# A nanobody interface with phosphoribosyl-AMP cyclohydrolase

The target is phosphoribosyl-AMP cyclohydrolase, modelled with this sequence: MDKTIDDIDFEKSGGLVPVIVQDANTKEVLTLAYSNRESLELAKKTRKSWFYSRSRNKLWMKGEESGNTQEIKEILVDCDSDAIIYLVEPSGPACHTGERVCFHNELK

The starting binder is a nanobody (VHH): QLQLVESGGGLVQAGGSMRLSCAASGSISGYFMGWHRQAPGKQRELVAAITGGAPIYDDSVKGRFTISRDNTKNTVYLQMNSLKVEDTAVYYCARSERSPLRVDYWGQGTQVTVSS

Residues are numbered sequentially along each chain, not by an antibody scheme. The site on the target spans a helical patch (E38, L42, K45, T46), a strand surface (W50, N57, K58, L59, M61) and a loop around E64. The binder's CDR1 meets the strands, CDR2 extends from the loop to the helix, and CDR3 lies across helix and strands.

All structures and binding effects here are predictions, not measurements, and may be mistaken. Each variant is compared with the baseline, the best design up to that point.

## The surface around target W50, K58 and E64

T51K places a lysine in CDR2, where the binder's threonine rests against target E64. The variant is predicted to bind more weakly. No reliable bound arrangement emerges, so contacts cannot explain the loss, but a positive charge beside a glutamate is evidently no guarantee of a gain.

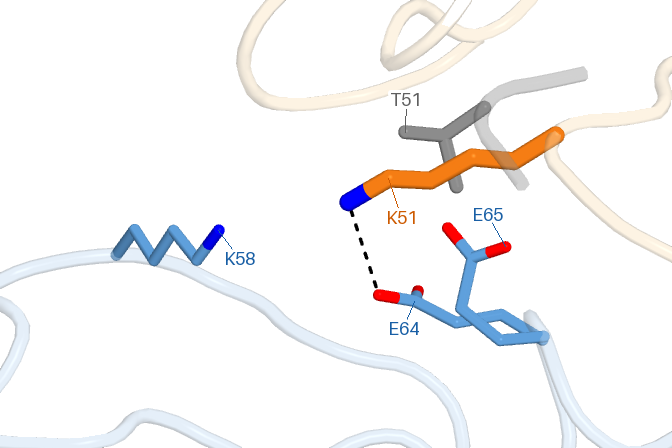
Binder mutation T51K, with the old side chain in gray, the new one in orange, and target K58, E64 and E65 in blue. The close-ups each come from a single predicted structure, whose polar contacts are dashed; the description keeps to bonds found in a majority of the models.

In CDR1, F32D exchanges a ring that lies against target W50 and K58 for a short acid. Computed binding goes down, and the binder's placement becomes uncertain. Aspartate probably cannot replace the nonpolar surface that phenylalanine offers to the tryptophan ring and the lysine's carbon chain.

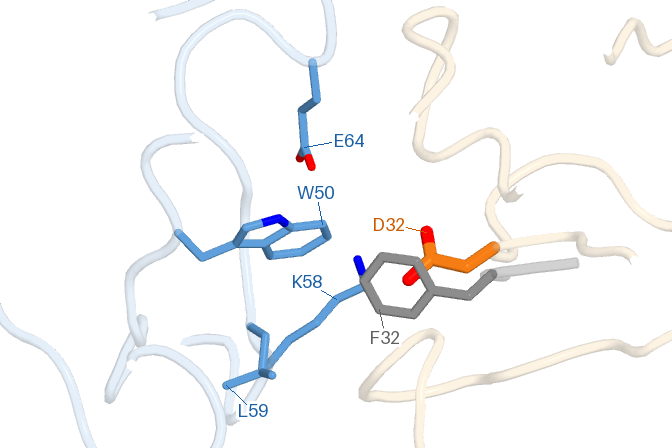
Binder mutation F32D beside target W50, K58, L59 and E64.

T51I replaces the threonine next to target E64 with a wholly nonpolar side chain. Predicted binding is essentially unchanged, and the mutation is not kept. Isoleucine still touches E64, while binder R98 gains a hydrogen bond to target N57. Both threonine and isoleucine branch at the β-carbon, suggesting that shape matters more here than the hydroxyl.

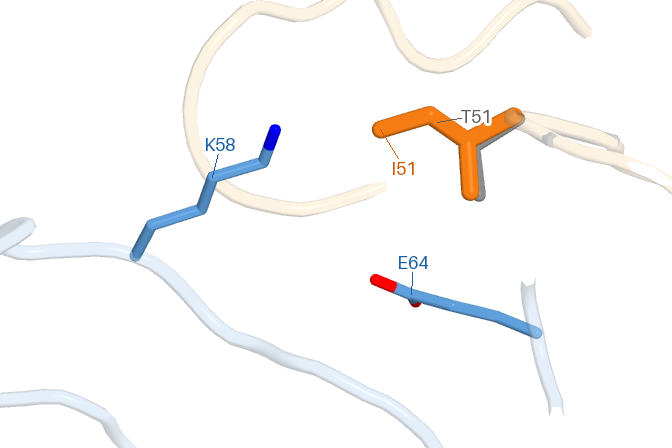
Binder mutation T51I with target K58 and E64.

F32Y adds a hydroxyl to the binder ring that contacts target W50 and K58. The calculation strongly disfavors it and yields no dependable pose. The ring's tip may lack the room or the partner that a polar group needs, although no contacts confirm this.

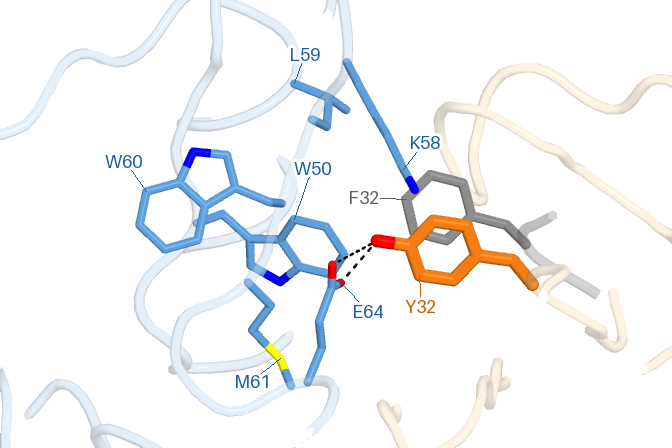
Binder mutation F32Y among target W50, K58, L59, W60, M61 and E64.

With F32L, the same contact with target W50 and K58 passes to a smaller aliphatic residue. By the model, this variant is less likely to bind. Its position on the target is unresolved, but hydrophobicity alone appears insufficient to replace phenylalanine.

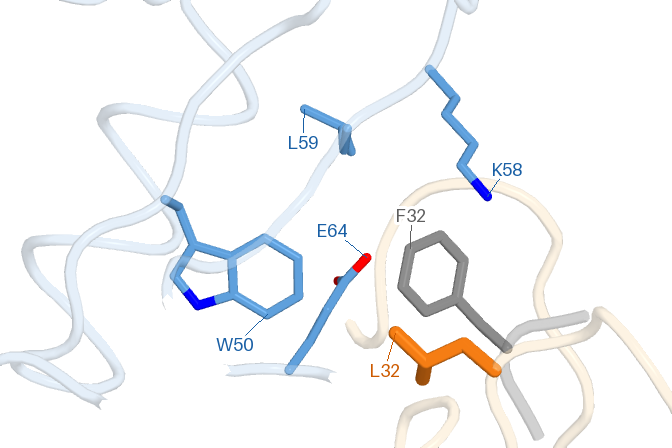
Binder mutation F32L near target W50, K58, L59 and E64.

T51N substitutes an amide for the binder threonine that touches target E64. The change is computed to be unfavorable, leaving the starting design as the baseline. No well-defined complex is found; the loss of β-branching, shared with lysine, is one possible cause.

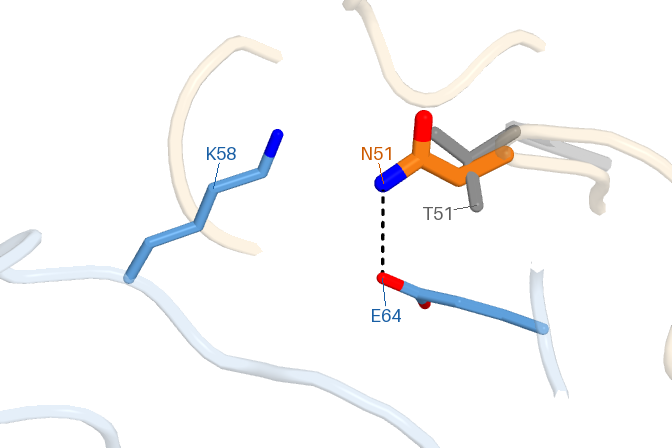
Binder mutation T51N alongside target K58 and E64.

## The contacts at target K45 and N57

Binder D58, in CDR2, forms a salt bridge with target K45, and D58F replaces its acid with an aromatic ring. Computed binding stays about level, so the baseline stands. The phenylalanine lies against target K45 and T46, and this packing may offset the lost charge pair, or the pair may contribute little.

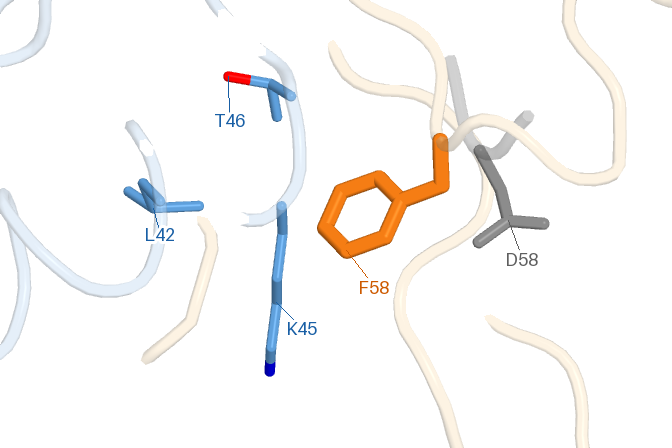
Binder mutation D58F with target L42, K45 and T46.

R98I alters a CDR3 arginine that leans on target N57 and shares a backbone hydrogen bond with target L59. The calculation shows no clear preference, and arginine stays. Isoleucine loses the N57 contact but retains the backbone bond, which is plausibly the more important interaction.

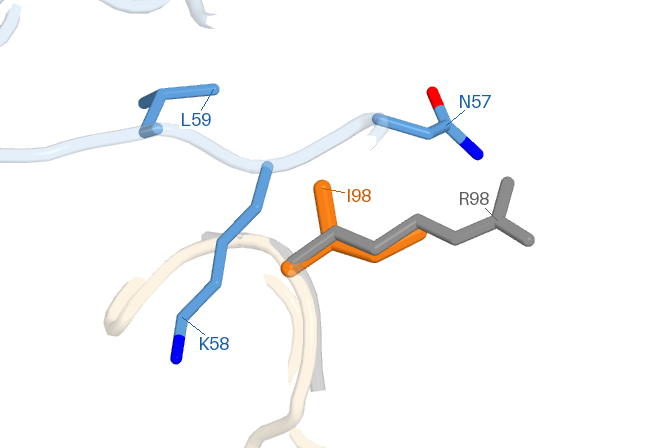
Binder mutation R98I beside target N57, K58 and L59.

## The target loop around E64

G53R adds a long, basic side chain to a CDR2 glycine whose backbone hydrogen-bonds to that of target E64. The variant is predicted to bind more tightly and becomes the baseline. The backbone bond persists, and the arginine now rests against target E65. Added contact and a positive charge near an acidic loop probably both help, though no salt bridge is seen.

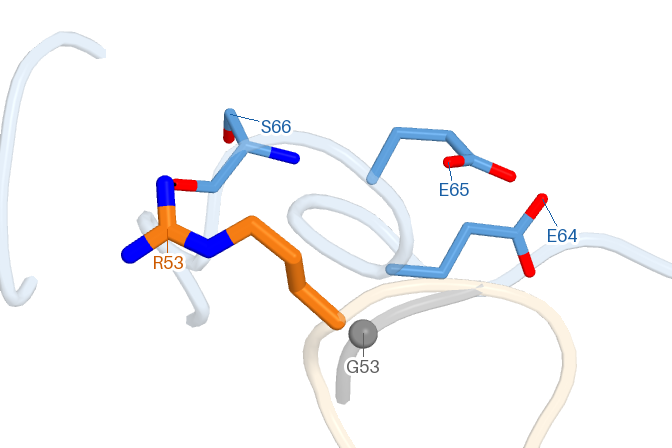
Binder mutation G53R with target E64, E65 and S66.

The neighbouring binder residue, A54, both touches target E64 and pairs with its backbone; A54G removes its methyl group. Computed binding falls sharply relative to the G53R baseline, and no convincing pose remains. Glycine may give up useful packing while making the paired backbone too flexible.

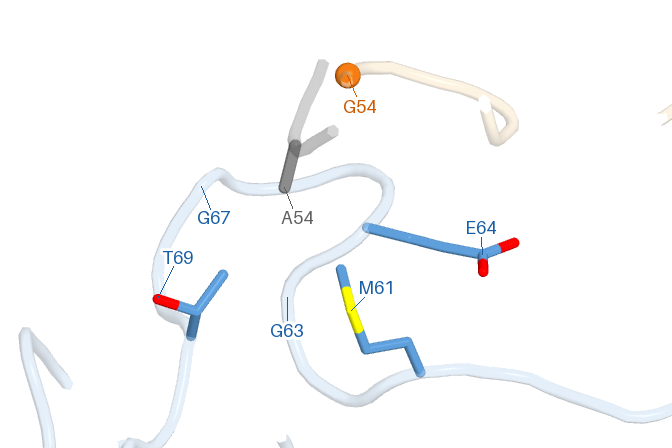
Binder mutation A54G near target M61, G63, E64, G67 and T69.

## Target W50 and its surroundings

P100V replaces the CDR3 proline that sits against target L42 and W50. This mutation is disfavored by the calculation. Valine keeps the L42 contact but loses W50, while binder F32 picks up target L59. The proline ring likely serves both to reach the tryptophan and to restrain the loop.

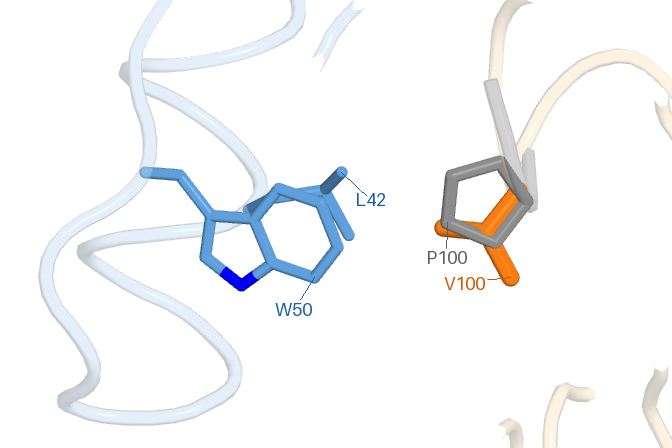
Binder mutation P100V with target L42 and W50.

T51H brings an imidazole ring to the binder position where threonine meets target E64. The variant is predicted to bind more weakly, even though histidine touches and hydrogen-bonds to both target K58 and E64. These added contacts do not explain the result. It does fit a preference for β-branching, which histidine, asparagine and lysine all lack.

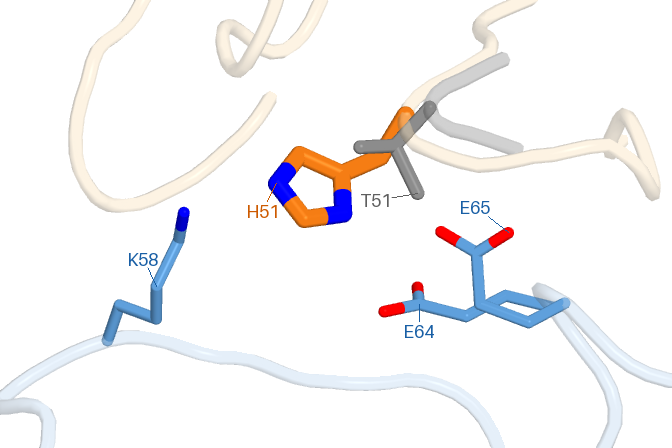
Binder mutation T51H beside target K58, E64 and E65.

I56A shortens a CDR2 side chain that contacts target T46, W50 and M61. Computed binding goes up substantially, and G53R/I56A becomes the baseline. Alanine still touches T46 and W50 but no longer reaches M61. Elsewhere, binder F32 gains contact with target L59, and the framework engages target K45 through a salt bridge from binder E45 and a backbone hydrogen bond from binder L46. The bulkier isoleucine may have been holding the two surfaces apart.

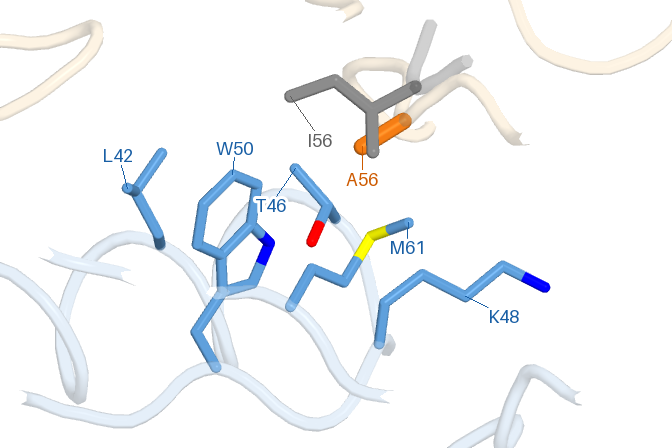
Binder mutation I56A among target L42, T46, K48, W50 and M61.

On this baseline, F32L replaces a binder ring that now touches target W50, K58 and L59. The mutation is computed to be unfavorable. Leucine makes no consistent contact with the target, although binder T51 reaches target W50 and binder R53 hydrogen-bonds to the backbone of target E65. Together with the aspartate and tyrosine variants, this suggests a need for a flat, wholly nonpolar ring.

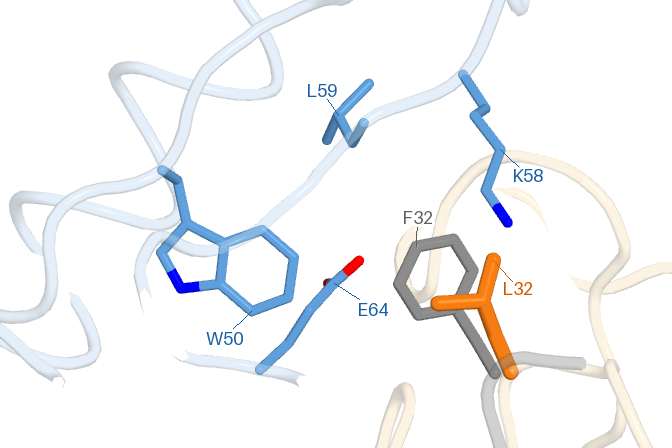
Binder mutation F32L with target W50, K58, L59 and E64.

## The target lysines K45 and K58

D58E lengthens by one methylene the binder acid that lies against target K45 and forms a salt bridge with it. Predicted binding is about the same, and the baseline is retained. Glutamate touches K45 without the salt bridge, and the backbone bond from binder L46 to that lysine is also lost. Neither interaction appears decisive.

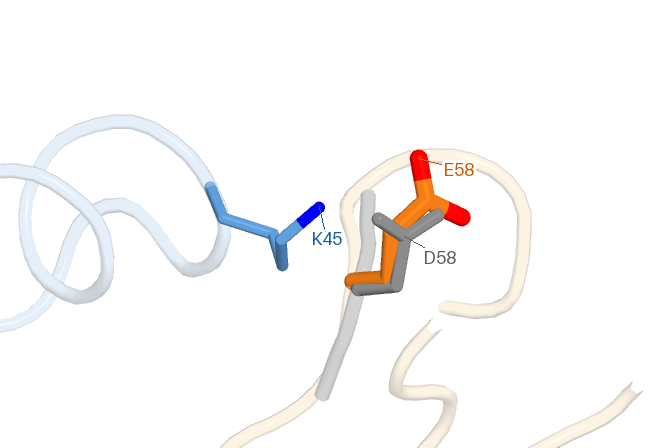
Binder mutation D58E next to target K45.

D58N turns the same aspartate, paired with target K45, into a neutral amide of similar size. The calculation neither favors nor disfavors it, and it is not carried forward. Asparagine only grazes target K45 and T46, while binder E45 loses its salt bridge and binder L46 its hydrogen bond to the lysine. These polar links may be worth little because water competes for them.

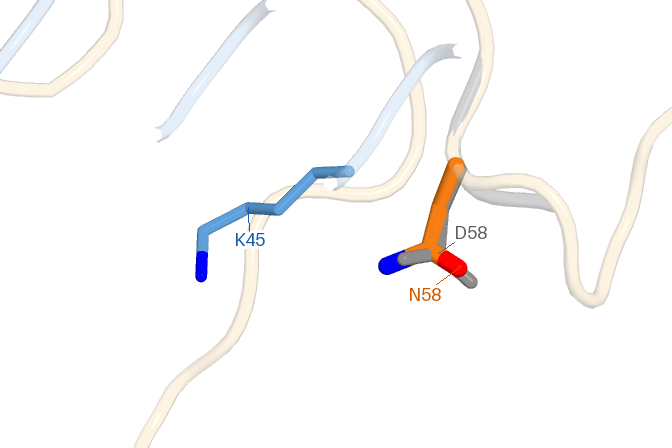
Binder mutation D58N next to target K45.

G30H adds a side chain to a CDR1 glycine that, in this baseline, makes only marginal contact with target K58. Computed binding hardly moves, and glycine is kept. Histidine likewise just brushes the lysine, suggesting that this position lies at the rim of the interface.

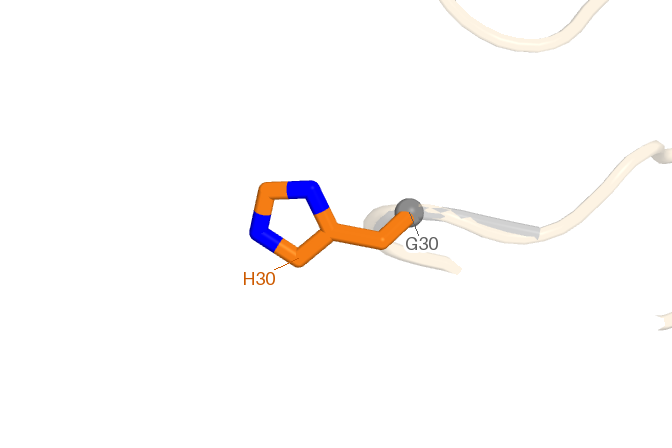
Binder mutation G30H, with no target residue near enough to be drawn.

## The interface as a whole

The best design, G53R/I56A, is predicted to bind much more tightly than the starting nanobody and has this sequence: QLQLVESGGGLVQAGGSMRLSCAASGSISGYFMGWHRQAPGKQRELVAAITGRAPAYDDSVKGRFTISRDNTKNTVYLQMNSLKVEDTAVYYCARSERSPLRVDYWGQGTQVTVSS

Its interface is modelled with confidence. Beyond the contacts already described, binder R53 hydrogen-bonds to the backbone of target S66. In the framework, binder D59 pairs with the backbone of target K45 and forms a salt bridge with target R47, and binder K62 hydrogen-bonds to the backbone of target T46.

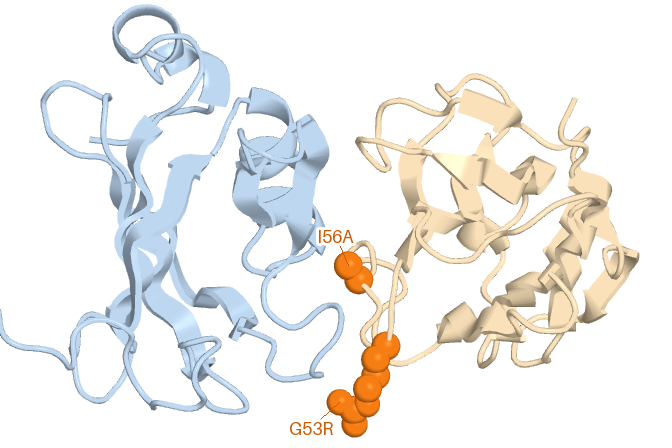
The final complex, with the target in pale blue, the binder in pale orange, and the side chains changed by G53R/I56A as orange spheres.

The predictions favor a binder that fits closely around target W50, with phenylalanine at binder position 32, proline at 100 and a small alanine at 56. Along the target's acidic loop, they favor backbone pairing with E64 through binder positions 53 and 54, with arginine at 53 reaching target E65, alanine at 54, and a β-branched threonine or isoleucine at 51. Binder positions 30, 58 and 98 tolerate the substitutions tried, although the backbone bond from 98 to target L59 is present with both side chains and may still matter. The calculation argues against aspartate, leucine and especially tyrosine at 32, against lysine, asparagine or histidine at 51, and against glycine at 54, the bulk of isoleucine at 56 and valine at 100.